# Side-chain swaps in a minibinder against a putative pterin-4-alpha-carbinolamine dehydratase

The starting design was a three-helix minibinder of 77 residues, set against a largely helical face of a putative pterin-4-alpha-carbinolamine dehydratase from Chloroflexota. All structures and binding outcomes described here were computed, and none was measured.

Target sequence: MPAELVKLADEEVQAHLKRLPHWEIDNGMLQRRFTLPSFPSTMFFACAVAHVAEVGQHHPDLNISYNNIAVRFVTHTAGGITVKDFEMAQKVDELWNTFD

Starting design: MSRLERLQQRALKVINRYKKEIKRLSKMPRSKKVEKKFYKIFGKIFRQVSKIIANASLKTKVKVIKYLGDKFKHLDQ

Folding the sequences together gives this model.
């Protein structure tokens, strides 16, 4: 089992969260919500996240409500949050920084 | 024309096919029916754009998608 796919202990999760201040744990998943100017803009951001996920081979849950999108990561095969989830969250943050 | 610019222009043609419908739906009151129509349109856009950029690097894919988002942002207004 690759180390990035091993379930993290709660204190390890909290340590990683310090480096990603916009992300939170919600219902056992690593989540960030993004607000865009419009529904079409939100859909384009969702498309970009989908491409990042394909390259990383690790896919989030996406919840879209008009101009808001929640991006959620968890590693189901590990039964919890892994380093891979945090790696992908960082890539989504980098994507967001280019979307201004 | 650069490779990025060629990809951007090809992808822009995809959006332009749906431009009027996207504008119409953007002006309608929010409803589940309007959202379903957006999902169908963006499903078609996603598939066609993904084919266009299939062999591009992730950096290039992101630039093309951002370009489309920027172009559409102004069309909403």
């Amino acid at each position: 089992m690759p180390a990035e796919l091993v379930k993290l202990a709660d204190e390890e999760v909290q340590a990683h969260l310090k480096r990603l201040p916009h992300w939170e744990i919600d219902n056992g998943m690593l989540q960030r919500r993004f607000t865009l100017p419009s529904f079409p803009s939100t859909m384009f951001f969702a498309c970009a996240v989908a491409h990042v996920a394909e390259v990383g081979q690790h896919h989030p849950d996406l919840n879209i409500s008009y101009n808001n999108i929640a991006v959620r990561f968890v590693t189901h095969t590990a039964g919890g949050i892994t380093v891979k989830d945090f790696e992908m969250a960082q890539k989504v943050d980098e994507l967001w920084n280019t979307f201004d | 024309m650069s490779r990025l610019e060629r990809l951007q222009q090809r992808a822009l043609k995809v959006i332009n096919r749906y431009k009027k419908e996207i504008k119409r739906l953007s002006k309608m009151p929010r409803s589940k029916k309007v959202e379903k129509k957006f999902y169908k349109i963006f499903g078609k856009i996603f598939r066609q754009v993904s084919k266009i950029i299939a062999n591009a690097s992730l950096k290039t894919k992101v630039k093309v998608i951002k370009y489309l988002g920027d172009k559409f942002k102004h069309l909403d207004q």

Binder helix 2 laid F38, Y39, F42 and F46 along a mostly hydrophobic stretch running from target F39 to H51. Helix 3 set I65, L68 and F72 around target F44 and also reached target V52, V55, L95, T98 and F99, while I15 on helix 1 touched target F44. Binder S50 and D76 hydrogen-bonded to target H51 and S38, respectively.

## F38V

Swapping in F38V on helix 2 was predicted to diminish binding. The phenylalanine had rested against target F39, and with valine the binder could not be placed reliably. A short side chain branched near the backbone may have lacked the reach for that ring.

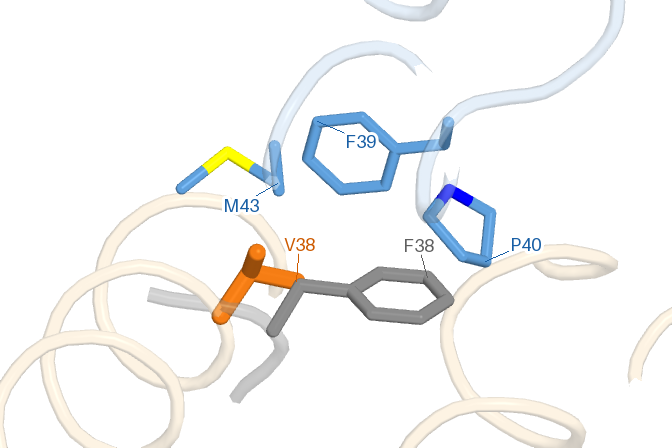
F38V, with the old side chain in gray, the new one in orange and target F39, P40 and M43 in blue. In every panel, a dashed line is a polar contact in that particular model; the text follows the consensus of the predictions, so the two can differ.

## F72L

Predicted binding also fell with F72L on helix 3. The ring had covered target P40 and F44, and the variant had no dependable pose. Leucine kept the hydrophobic character, so the broad aromatic face may have been what mattered.

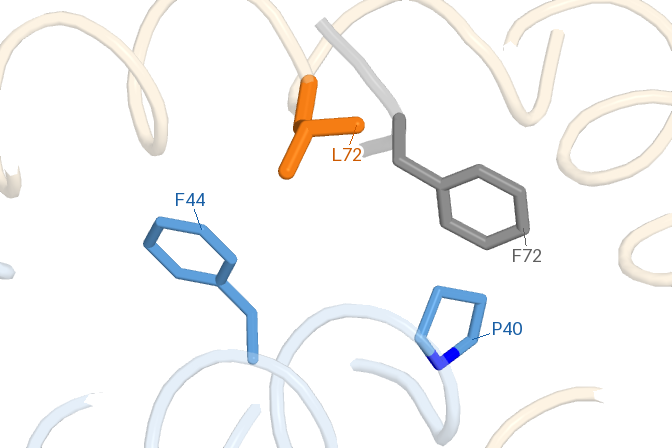
F72L beside target P40 and F44.

## F46T and K66S

Together, F46T on helix 2 and K66S on helix 3 were predicted to diminish binding. Binder F46 had lain against target C47, A50 and H51, and K66 against target T98 and F99. Both side chains became shorter and the docking became uncertain, but neither swap could be blamed alone.

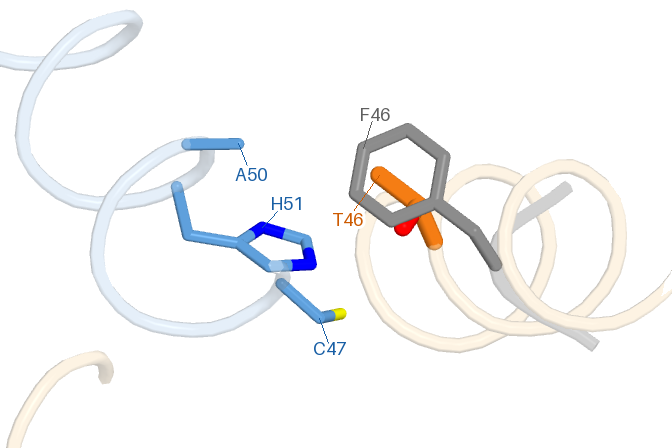
F46T with target C47, A50 and H51.

## F38D and K66G

The pairing of F38D with K66G lowered predicted binding and left no trustworthy pose. Aspartate would put a charge beside target F39, while glycine would give up the contact with target T98 and F99 and might loosen helix 3. Either could have been responsible.

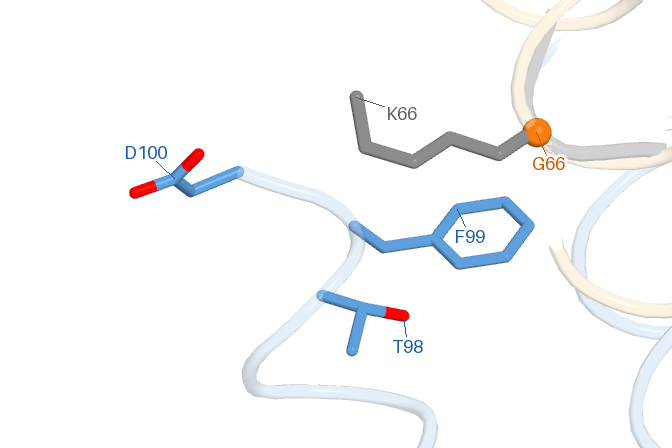
K66G near target T98, F99 and D100, with the variant laid onto the earlier design's pose.

## L68G

L68G, on helix 3, was predicted to diminish binding, so the starting design remained the incumbent. The leucine had helped cover target F44, and without it no convincing complex emerged. Glycine probably cost both hydrophobic packing and helix stability.

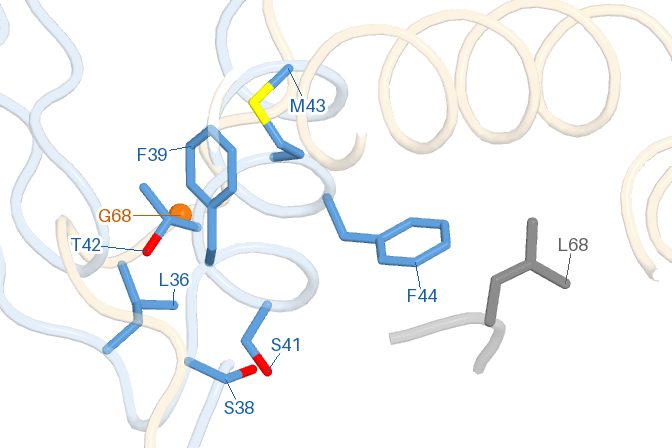
L68G overlaid on the earlier design's pose, with target L36, S38, F39, S41, T42, M43 and F44.

## F38L

F38L was predicted to boost binding, and this variant became the incumbent. Leucine kept the contact with target F39, while binder F42 gained that same ring and binder F46 gained target M43 and F44. Longer than valine, uncharged unlike aspartate and smaller than phenylalanine, leucine may have let helix 2 settle more closely.

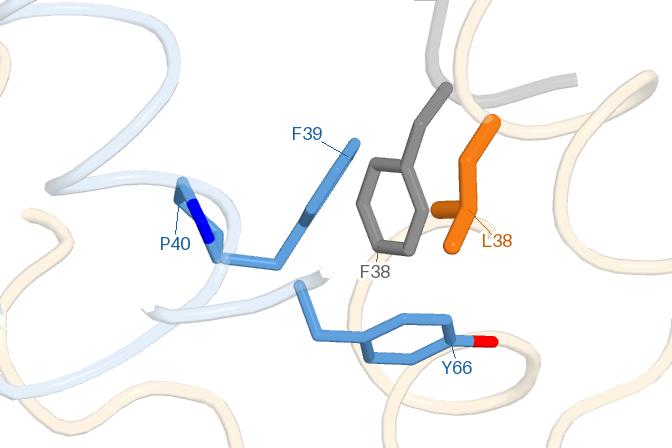
F38L among target F39, P40 and Y66.

## S26L

Adding S26L on helix 1 gave a large boost to predicted binding. Serine had only grazed target P40, whereas leucine packed against both target F39 and P40, and the starting design's hydrogen bond from binder S50 to target H51 reappeared. The larger, nonpolar side chain probably buried hydrophobic surface that serine had left open. The incumbent now carried S26L and F38L.

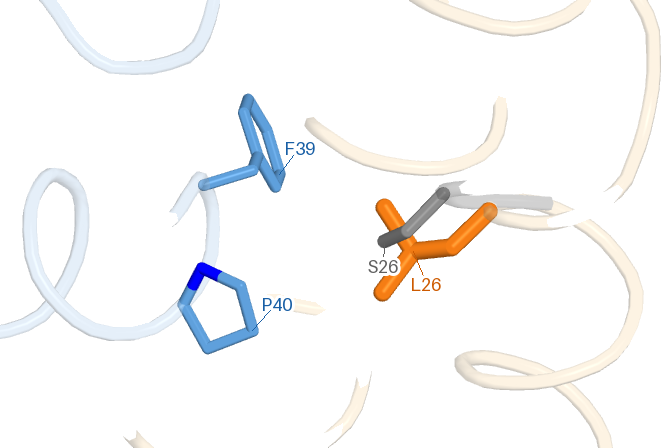
S26L next to target F39 and P40.

## E35W and K73M

Combining E35W on helix 2 with K73M on helix 3 was predicted to diminish binding. Glutamate had just brushed target Y66; tryptophan engaged target F39, I64 and Y66, but binder Y39 lost its contact with target F39. Methionine preserved the lysine's packing against target P37 and its backbone hydrogen bond to target S38. The indole may have crowded its neighbor, though the swaps were not tested separately.

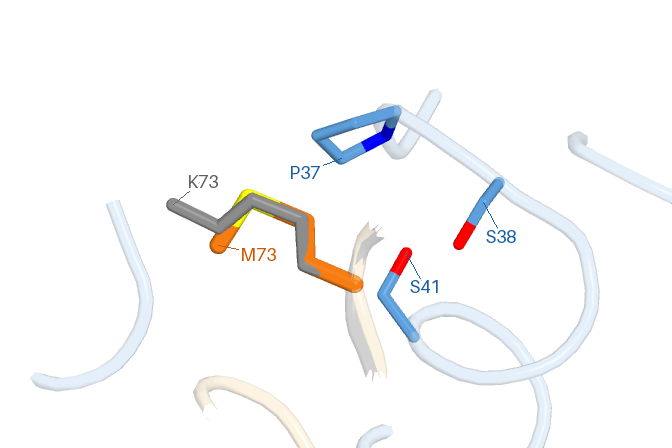
K73M alongside target P37, S38 and S41.

## R47K

R47K left predicted binding about the same and was not kept. Neither arginine nor lysine held a consistent target contact from this helix 2 position, and the positive charge was conserved.

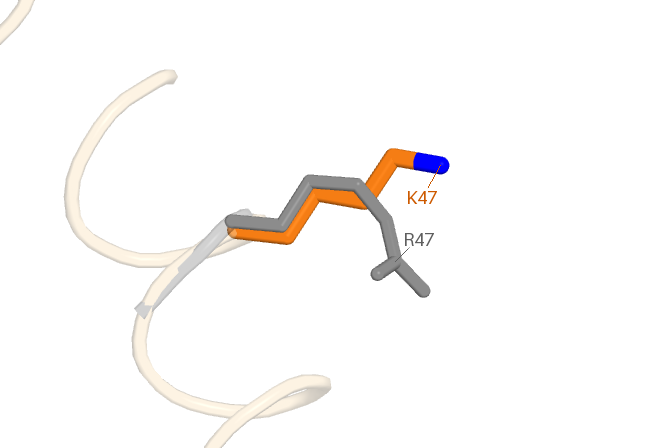
R47K, with no target residue near enough to draw.

## E35L and G69S

With E35L and G69S, predicted binding was essentially unchanged, and the incumbent stood. Leucine turned a marginal touch on target Y66 into packing against target F39 and Y66. On helix 3, serine met target F44 and F99, where glycine had only skimmed target S41 and F44. Why the added contacts brought no gain was unclear.

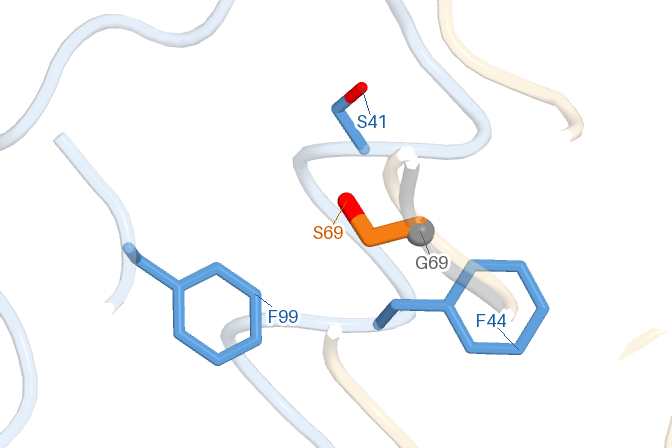
G69S with target S41, F44 and F99.

## I15A and E35M

The variant carrying I15A and E35M was predicted to boost binding, and both swaps joined the incumbent. Alanine gave up the isoleucine's contact from helix 1 to target F44, while binder F72 regained that ring. Methionine packed against target F39 and Y66, where glutamate had scarcely reached Y66. A flexible, nonpolar chain plausibly suited this aromatic pair, but leucine had reached the same residues in a neutral variant, and neither swap could be credited alone.

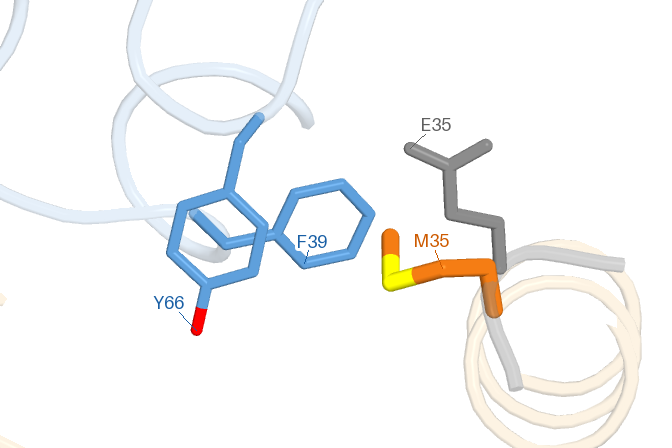
E35M beside target F39 and Y66.

## F46K

F46K made little difference to predicted binding and was set aside. Phenylalanine had contacted target M43, F44 and C47, of which lysine retained only C47. Its aliphatic stem may have sufficed, with binder F42 also covering target M43 and F44.

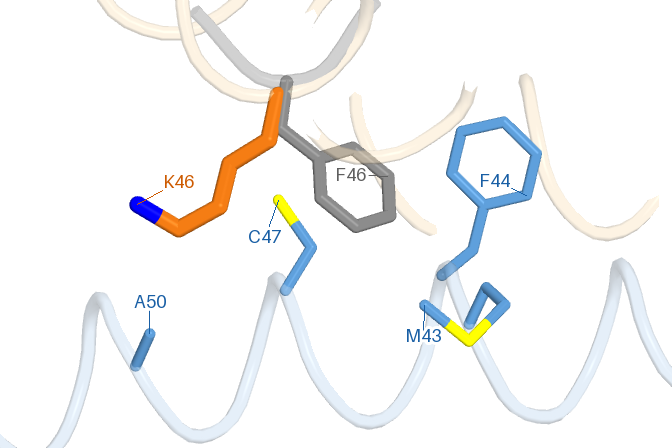
F46K near target M43, F44, C47 and A50.

## V62F

On helix 3, V62F was predicted to diminish binding. Valine had touched target L95; phenylalanine added target A48 and V52, but binder L58 lost its own hold on V52. The ring may have been too bulky, displacing a neighbor that already fitted.

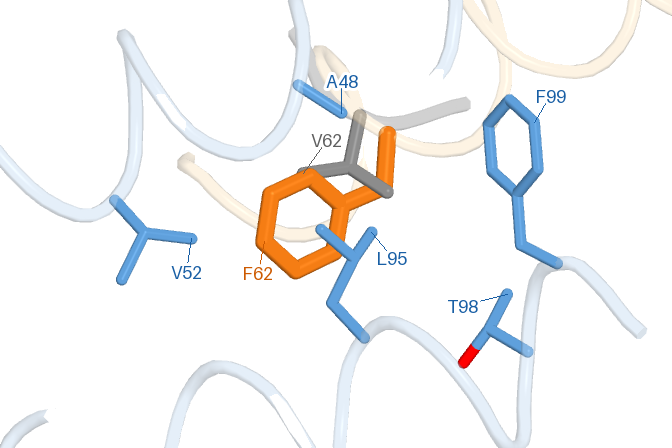
V62F among target A48, V52, L95, T98 and F99.

## Q8K

Predicted binding held roughly steady with Q8K, which was not carried forward. Neither side chain made a lasting target contact from this spot on helix 1, so the added charge presumably had little to act on.

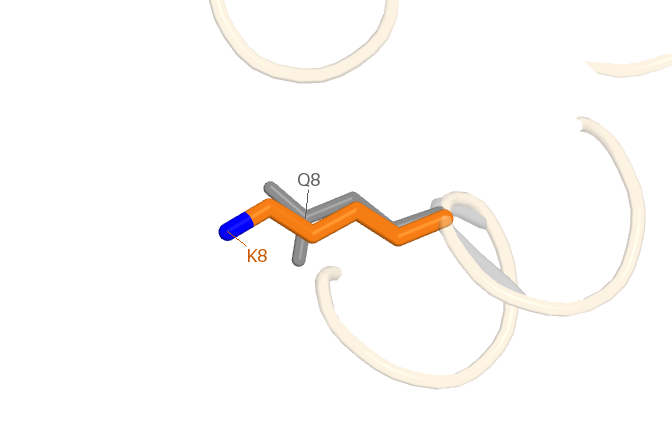
Q8K, too far from the target for any of its residues to be drawn.

## L68V

L68V was predicted to leave binding much as it was, and the incumbent kept its leucine. Valine still rested against target F44. Given the loss with glycine, albeit in an earlier background, the position seemed to need a hydrophobic side chain while allowing some latitude in size.

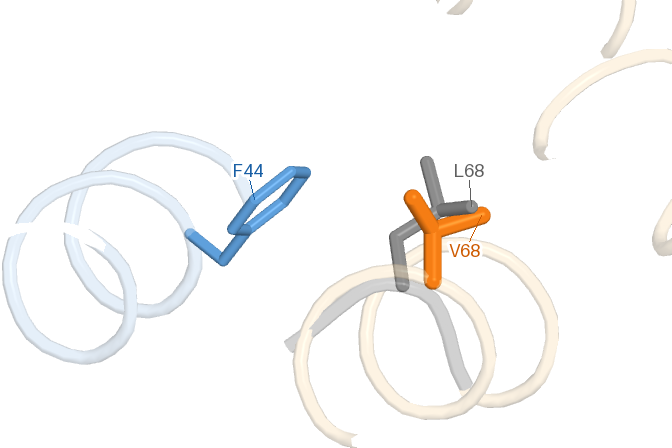
L68V with target F44.

## Y39N

No appreciable change in predicted binding followed Y39N on helix 2, and the swap was dropped. Tyrosine had lain across target F39, M43 and I64, whereas asparagine only grazed the first two. Binder L26, M35, L38 and F42 may already have covered target F39 well enough.

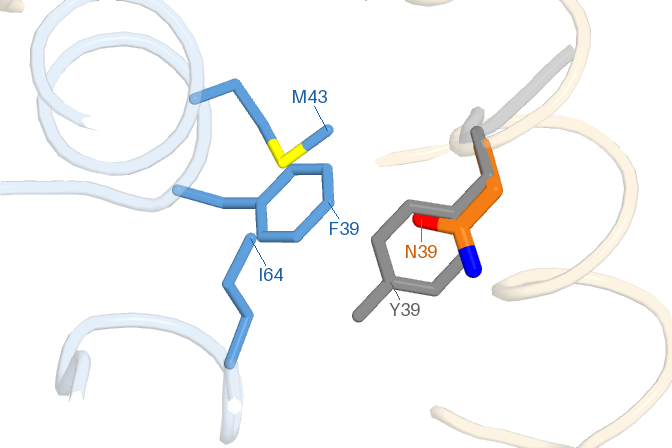
Y39N facing target F39, M43 and I64.

## K61F

K61F, on helix 3, was predicted to diminish binding sharply. Both side chains packed against target H51, but with phenylalanine, binder S50 lost its hydrogen bond to that histidine and binder F46 lost target M43 and F44. The rigid ring may have disturbed the seating of helix 2, where a flexible lysine had been accommodated.

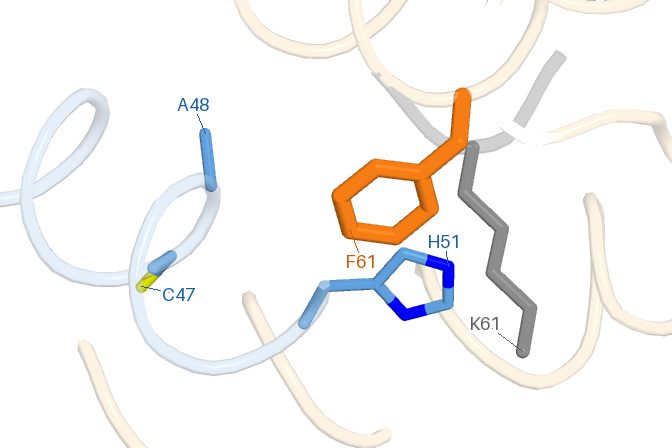
K61F beside target C47, A48 and H51.

## The design with I15A, S26L, E35M and F38L

The last incumbent, carrying these four swaps, was the best overall. It was predicted to bind far better than the start, and its interface was modelled with confidence.

Final design: MSRLERLQQRALKVANRYKKEIKRLLKMPRSKKVMKKLYKIFGKIFRQVSKIIANASLKTKVKVIKYLGDKFKHLDQ

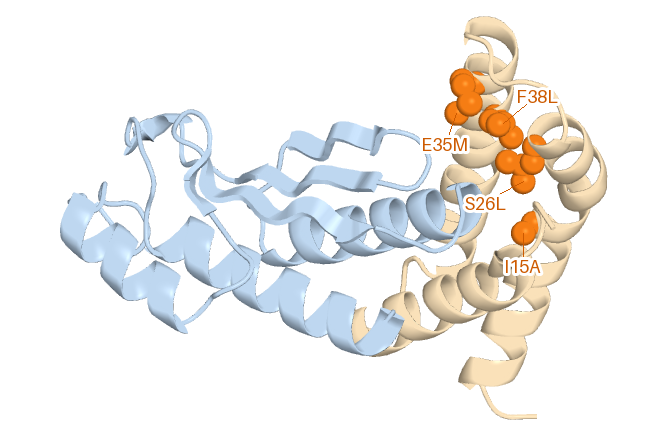
The whole final complex, with the target in pale blue, the binder in pale orange and the side chains changed from the start as orange spheres.

## What this target wants from a binder

The predictions favored medium-sized, nonpolar side chains around target F39, P40 and Y66. Leucine at binder positions 26 and 38 had the clearest support, while methionine at 35 improved the design only in company with I15A. Target F44 was covered by binder F42, I45, F46, I65, L68 and F72. There, position 72 preferred phenylalanine to leucine, 68 accepted valine, and 46 tolerated even lysine.

Around target H51, the favored arrangement combined a hydrogen bond from binder S50 with packing from L58, K61 and I65. A compact binder V62 met target L95, binder K66 lay along target T98 and F99, and the backbone of binder K73 hydrogen-bonded to target S38.

The predictions disfavored valine at binder position 38, glycine at 68, and phenylalanine at 62 or especially 61. Aspartate at 38, tryptophan at 35 and shortening of K66 were also suspect, though seen only in paired swaps. Extra contacts alone were a poor guide: variants in which a new aromatic ring came with lost contacts elsewhere were all predicted to bind more weakly.